Researcher: An isoleucine just past a serine-glycine turn stands out at this site, with framework and loop residues of the nanobody gathered around it. The target is the 10 kDa chaperonin from Bacillota.

Target sequence: MLKPLHDYVLLEKEKVEKTTSSGIILTSGKEKSKLAVVKAIGTGVEKPEYKVGDRVLYREYAGTNMKVDDEEFIVIKDEDIIACEG

Starting nanobody: QVQLVESGGGSVQPGGSLRLSCVVSGYTSYIFAMGWFRQVPGKGLEWVSGIRIYGGTTYYADSVKGRFTISQDNAKNTVYLQMNSLKPEDTAMYYCAASRGLSLLLERMKYWGKGTQVTVSS

Folding the sequences together gives this model.
């Protein structure tokens, strides 16, 4: 798993869920929302207002998108995380 | 460094109940999904149920929906599978598995227990 550096945060995108015979997949064809799940927080983020596992809203078009094994991630600066689902 | 240990298997009559437990140890903070899978000898693994650890969303295969309940006790690092109204077709070795991602797919499960046998017969 990537470890975000500095004040970066690793998020995993939430997608529309689909049931298969081998489990539940998250399809990348349609995003459930702009909310993503916090996977890791860079050590340069001081006093984060969110924690690993939280669902957060991030600024549109911010961050670096990447895809690993059909899972979609975003590496984004702390400042571009704009809300946390309570 | 993550270890999974299942327990709670056994033999019951049709219509009976069992509760399986899966105790998670090691570095548990980056486990995001867990599931139960089962295997009849000579067949592939079948997904039974899953749970997203953060948020607690639960999922079930159609064959067990309404009869089985997955739950978690984070204080004990334990995931449970309550199996009610058991049928002979539920006879299998049951495995718990864990993933570092949100997906509950068999292919995404990185950590596996050794399994616990469930036998449903008269």

Modeller: That is target Ile24, numbering sequentially along each chain rather than by an antibody scheme. All structures and binding changes here are computed, not measured. Every swap is made in the template, the best nanobody so far.

Researcher: In CDR3, does Leu104 to Met with Leu105 to Gly help or hurt?

Modeller: It helps in the prediction, and both swaps enter the template. Met104 still lies against target Ile24, but its backbone hydrogen bond moves from there to Glu17. Gly105 gives up leucine's packing along target Ser22 to Ile25, and binder Arg100 gains a salt bridge to target Glu71. Less bulk may let the loop settle, though neither swap is isolated.

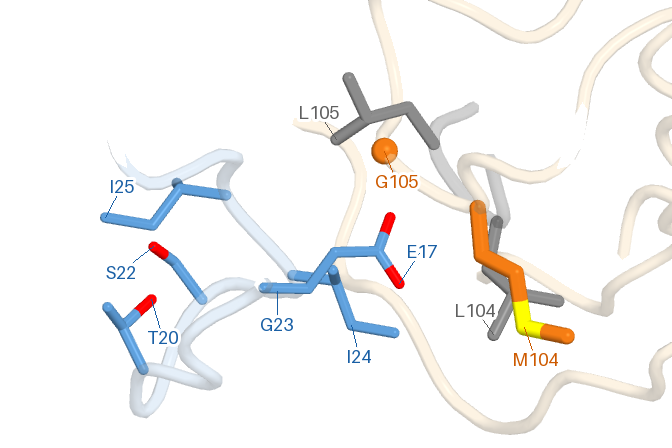
Leu104 to Met and Leu105 to Gly by target Glu17 and Ile24, with old side chains gray, new ones orange and target residues blue. Here and below, any dashes link polar atoms that lie close in one sampled model; the text follows the consensus of the predictions, so the two can differ.

Researcher: With Ser103 to Ala in CDR3, is binding tightened or loosened?

Modeller: Seemingly neither, as modelled, so the template stands. Both side chains rest on target Leu26, which suggests the hydroxyl adds little.

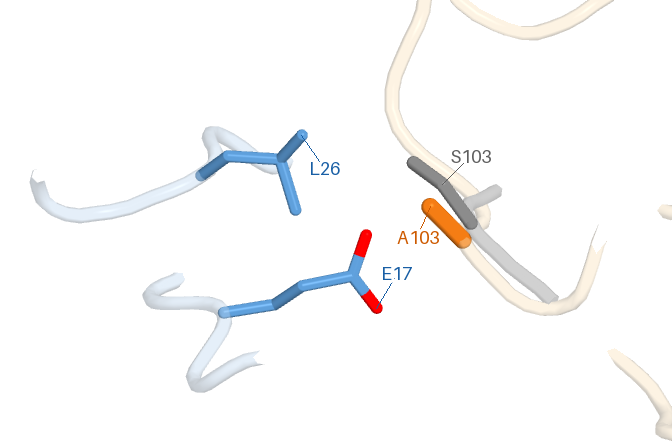
Ser103 to Ala near target Glu17 and Leu26.

Researcher: My budget only covers improvements. Does Ser99 to Thr in CDR3 qualify?

Modeller: It doesn't; predicted binding goes down. Neither residue holds a lasting target contact, but binder Arg100 loses target Glu71. The branched threonine may shift the loop.

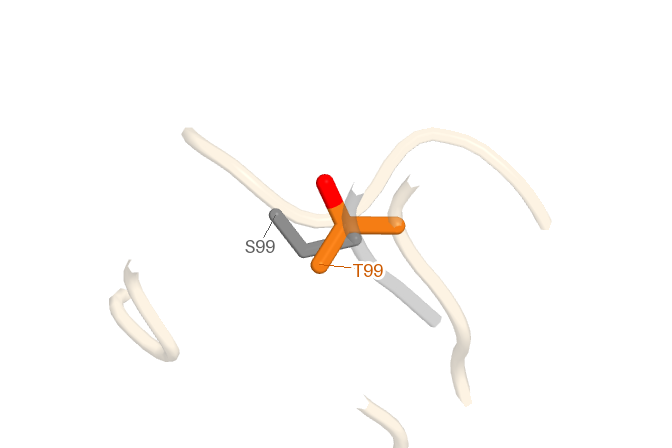
Ser99 to Thr, with no target residue close enough to draw.

Researcher: Determine whether binding rises after Tyr54 to Arg in CDR2.

Modeller: No, it is predicted to fall. Tyrosine lies against target Val52 and Gly53. Arginine keeps Gly53 and hydrogen-bonds to the Val52 backbone, but brings its positive charge near target Lys51. Repulsion and the lost ring packing probably outweigh the new bond.

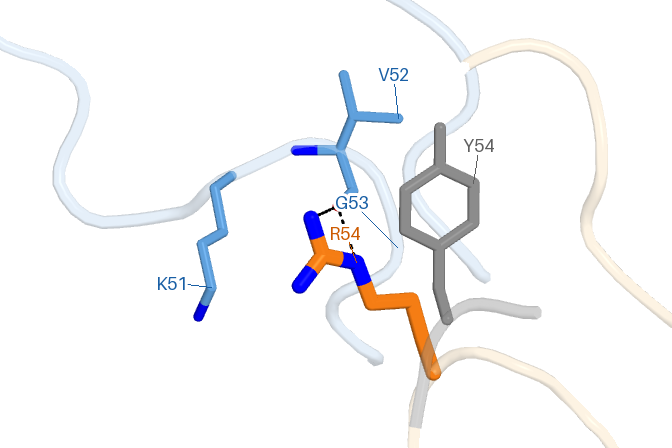
Tyr54 to Arg beside target Lys51, Val52 and Gly53.

Researcher: Does Arg108 to Val in CDR3 help or hurt?

Modeller: Neither, by the prediction, so arginine stays. It reaches target Asp69, Asp70 and Glu71 in the starting design, but has no stable partner in this template, and valine finds none either.

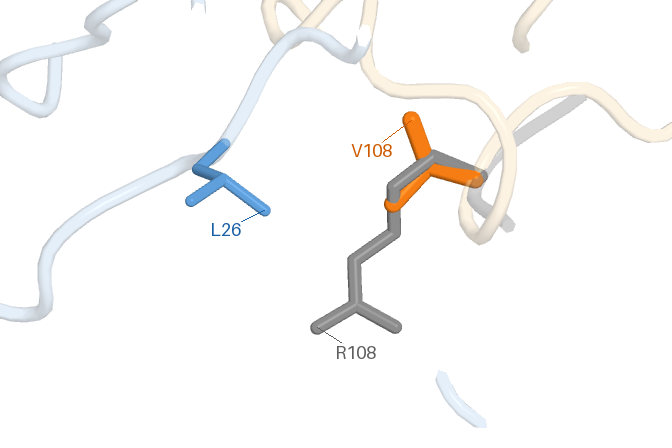
Arg108 to Val, with target Leu26.

Researcher: Does Gly105 to Phe tighten or loosen binding?

Modeller: It loosens it, by the look of the model. Where glycine only grazes the target, phenylalanine presses on Ser22 and Ile25 and makes a backbone hydrogen bond with Ile24. Yet binder Arg100 loses target Glu71, so bulk here may displace the rest of the loop.

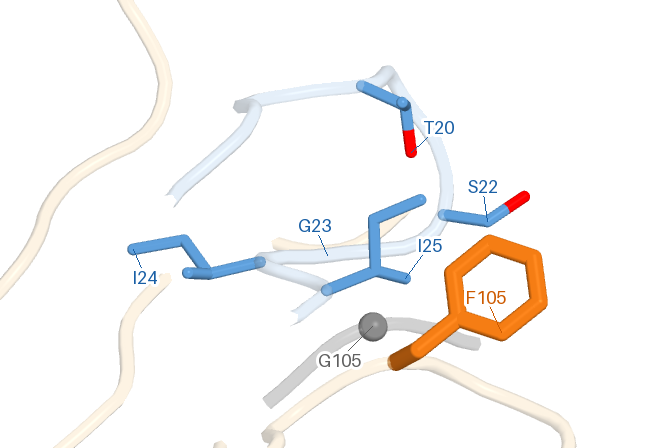
Gly105 to Phe against target Ser22, Ile24 and Ile25.

Researcher: Does Arg100 to Ser with Arg108 to Ser earn a place in the budget?

Modeller: It doesn't; computed binding goes down. Ser100 keeps the backbone hydrogen bond to target Lys39 but loses the packing and salt bridge with Glu71. Position 108 has no firm contact before or after. Leaving target Glu71 without a partner is a plausible cost, though the swaps come together.

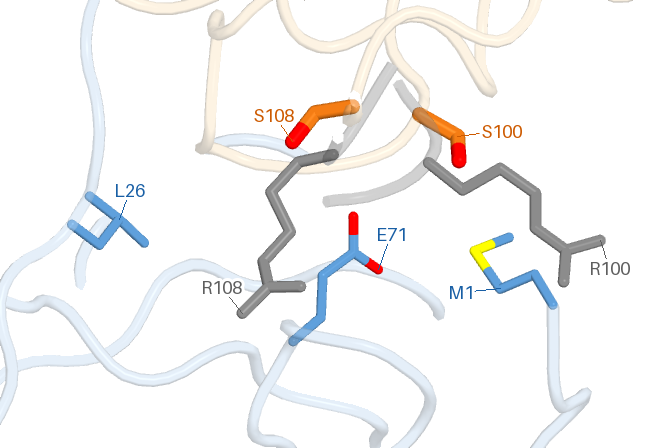
Arg100 to Ser and Arg108 to Ser, with target Met1, Leu26 and Glu71.

Researcher: Does binding rise after Arg52 to Ser with Tyr54 to Phe in CDR2?

Modeller: No, it falls sharply in the prediction, and no reliable bound arrangement emerges. In the template, Arg52 pairs with target Glu14 and Tyr54 covers target Val52 and Gly53. Phenylalanine keeps the ring, so I suspect the lost charge, but cannot separate the two.

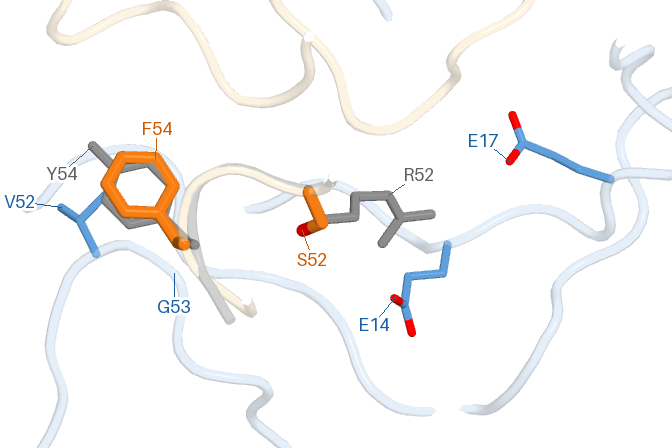
Arg52 to Ser and Tyr54 to Phe laid onto the template's pose, near target Glu14, Glu17, Val52 and Gly53.

Researcher: Does Gly101 to Ile with Leu102 to Arg in CDR3 help or hurt?

Modeller: It is predicted to hurt badly. Ile101 reaches target Glu71, while Arg102 adds salt bridges to target Glu12 and Glu14, where leucine packs. However, binder Arg52 switches from target Glu14 to Glu17, and binder Arg100 loses Glu71. The newcomers may simply compete for partners already taken.

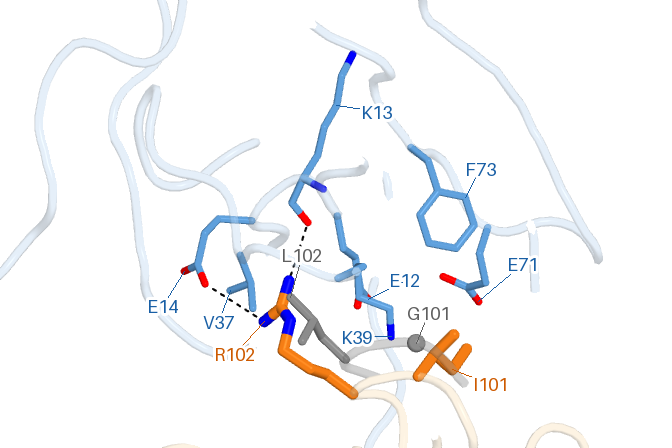
Gly101 to Ile and Leu102 to Arg among target Glu12, Glu14, Val37 and Glu71.

Researcher: With Ala33 to Gly in CDR1 and Ser103 to Tyr, is binding tightened or loosened?

Modeller: Loosened, going by the model. Position 33 has no settled target contact either way. Tyr103 keeps target Leu26, leans on Glu17 and hydrogen-bonds to the Lys15 backbone. Those gains leave the decline unexplained.

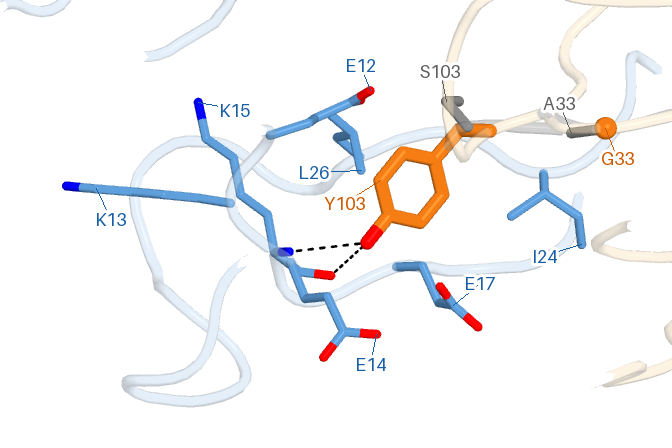
Ala33 to Gly and Ser103 to Tyr, with target Lys15, Glu17 and Leu26.

Researcher: Does Met104 to Leu with Glu107 to Arg in CDR3 qualify as an improvement?

Modeller: It doesn't; expected binding drops steeply. Unlike the unengaged glutamate, Arg107 forms a salt bridge with target Asp70, as binder Arg108 now does too. But Leu104 loses methionine's hold on target Glu17 and Ile24, and binder Arg100 loses Glu71. Leucine does contact Ile24 in the starting design, so the new charge may be pulling the loop away.

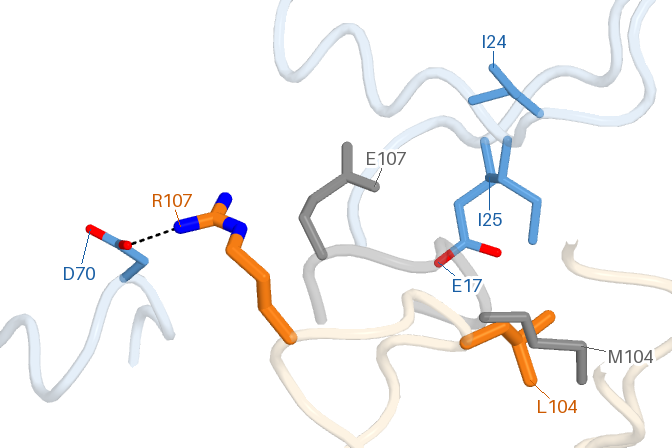
Met104 to Leu and Glu107 to Arg near target Glu17, Ile24 and Asp70.

Researcher: Determine whether binding rises after Arg100 to Ser, Gly101 to Tyr and Ser103 to Ala.

Modeller: Yes, predicted binding rises, and the template takes all three. Ser100 keeps its backbone bond to target Lys39 while releasing Glu71. Tyr101, replacing a glycine that hardly reaches the target, lies across target Asp69, Glu71 and Phe73 and hydrogen-bonds to Asp69. Ala103 only brushes the surface. The ring plausibly more than replaces the arginine, though it is never tested alone.

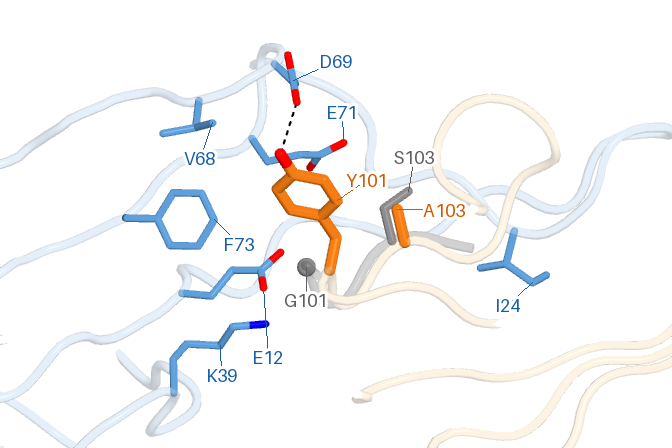
Gly101 to Tyr and Ser103 to Ala, with target Ile24, Asp69, Glu71 and Phe73.

Researcher: Does combining Phe32 to His in CDR1, Arg52 to Ser and Tyr101 to Ser help or hurt?

Modeller: It hurts greatly in the prediction, which cannot place the nanobody with confidence. In the template, Phe32 covers target Val37, Lys39 and Val52, Arg52 pairs with target Glu14 and Glu17, and Tyr101 spans the Phe73 patch. Any or all of these losses could be responsible.

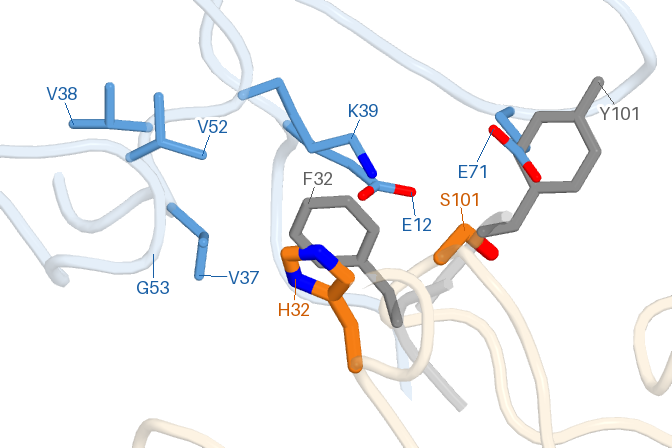
Phe32 to His and Tyr101 to Ser, with target Val37, Lys39, Val52 and Glu71.

Researcher: With Phe32 to Leu, Tyr101 to Phe and Leu102 to Tyr, is binding tightened or loosened?

Modeller: Much loosened, as modelled, with no dependable pose. Position 32 loses its ring, and 101 the hydroxyl that could bond to target Asp69. Tyrosine may also be too large where Leu102 fits against target Glu12 and Val37.

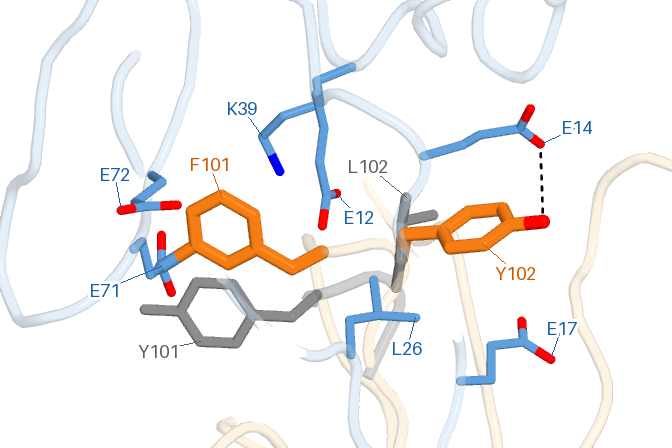
Tyr101 to Phe and Leu102 to Tyr, with target Glu12, Leu26, Lys39 and Glu71.

Researcher: Is Tyr54 to Pro with Leu102 to Tyr worth the budget?

Modeller: It isn't; predicted binding goes far down, and the placement is again uncertain. Proline removes the ring from target Val52 and Gly53 and may bend CDR2. Tyr102 recurs in a steep decline, which makes it a suspect without isolating it.

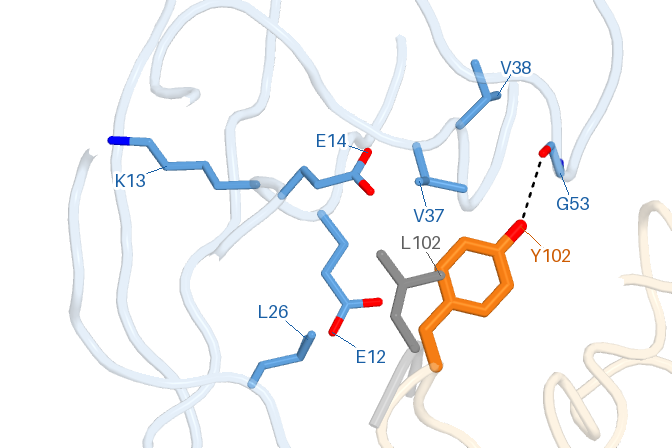
Leu102 to Tyr among target Glu12, Glu14, Leu26 and Val37.

Researcher: Does binding rise after Ala33 to Gly alone?

Modeller: Yes, it rises in the prediction, and the swap is kept. Neither residue steadily touches the target, but binder Leu102 gains target Leu26, while binder Arg52 gives up target Glu14. Removing the methyl may let CDR3 reseat. The earlier decline with this swap could reflect Tyr103 or the different template.

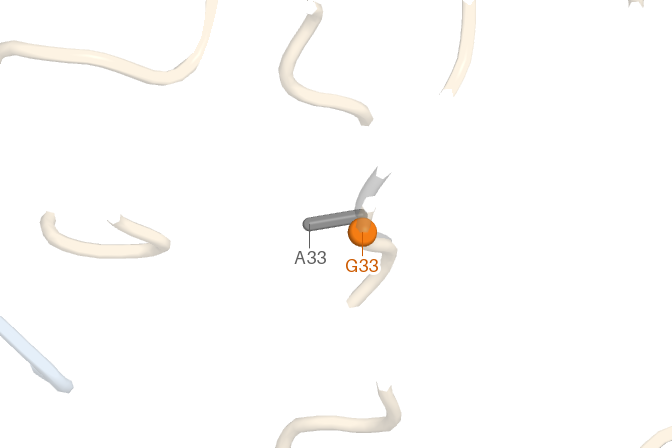
Ala33 to Gly, with no target residue near enough to show.

Researcher: Which design is best overall?

Modeller: This last candidate, with a confidently modelled interface and far better predicted binding than the start. It carries Gly33, Ser100, Tyr101, Ala103, Met104 and Gly105.

Final nanobody: QVQLVESGGGSVQPGGSLRLSCVVSGYTSYIFGMGWFRQVPGKGLEWVSGIRIYGGTTYYADSVKGRFTISQDNAKNTVYLQMNSLKPEDTAMYYCAASSYLAMGLERMKYWGKGTQVTVSS

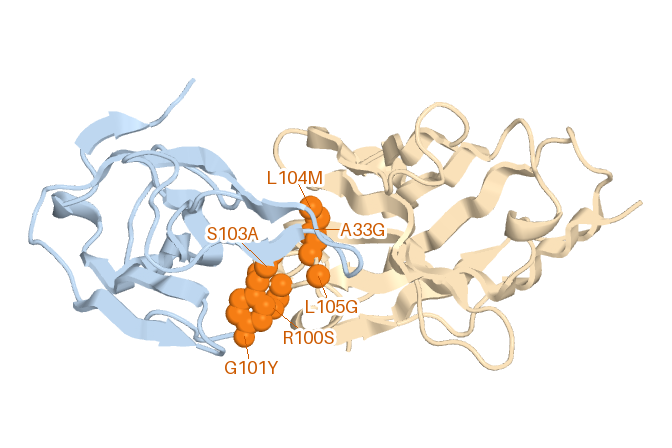
The final complex, with the target pale blue, the binder pale orange and side chains that differ from the start as orange spheres.

Researcher: What does this target want from a binder?

Modeller: The predictions favor aromatic rings at binder 32 and 54 around target Val52, arginine at 52 facing target Glu17, and tyrosine at 101 across target Val68, Asp69, Glu71 and Phe73. Leucine suits 102, against target Glu12, Leu26 and Val37. Binder Trp47, Tyr59 and Met104 surround target Ile24, while the backbone of binder 104 to 106 hydrogen-bonds to target Ile24 and Ser22. Small residues are favored at binder 33, 99, 103 and 105. Several of these preferences rest on grouped swaps, and the framework contacts go untested.

The predictions discourage positive charge near target Lys51, bulk at binder 102 or 105, and extra salt bridges that come at the expense of existing contacts.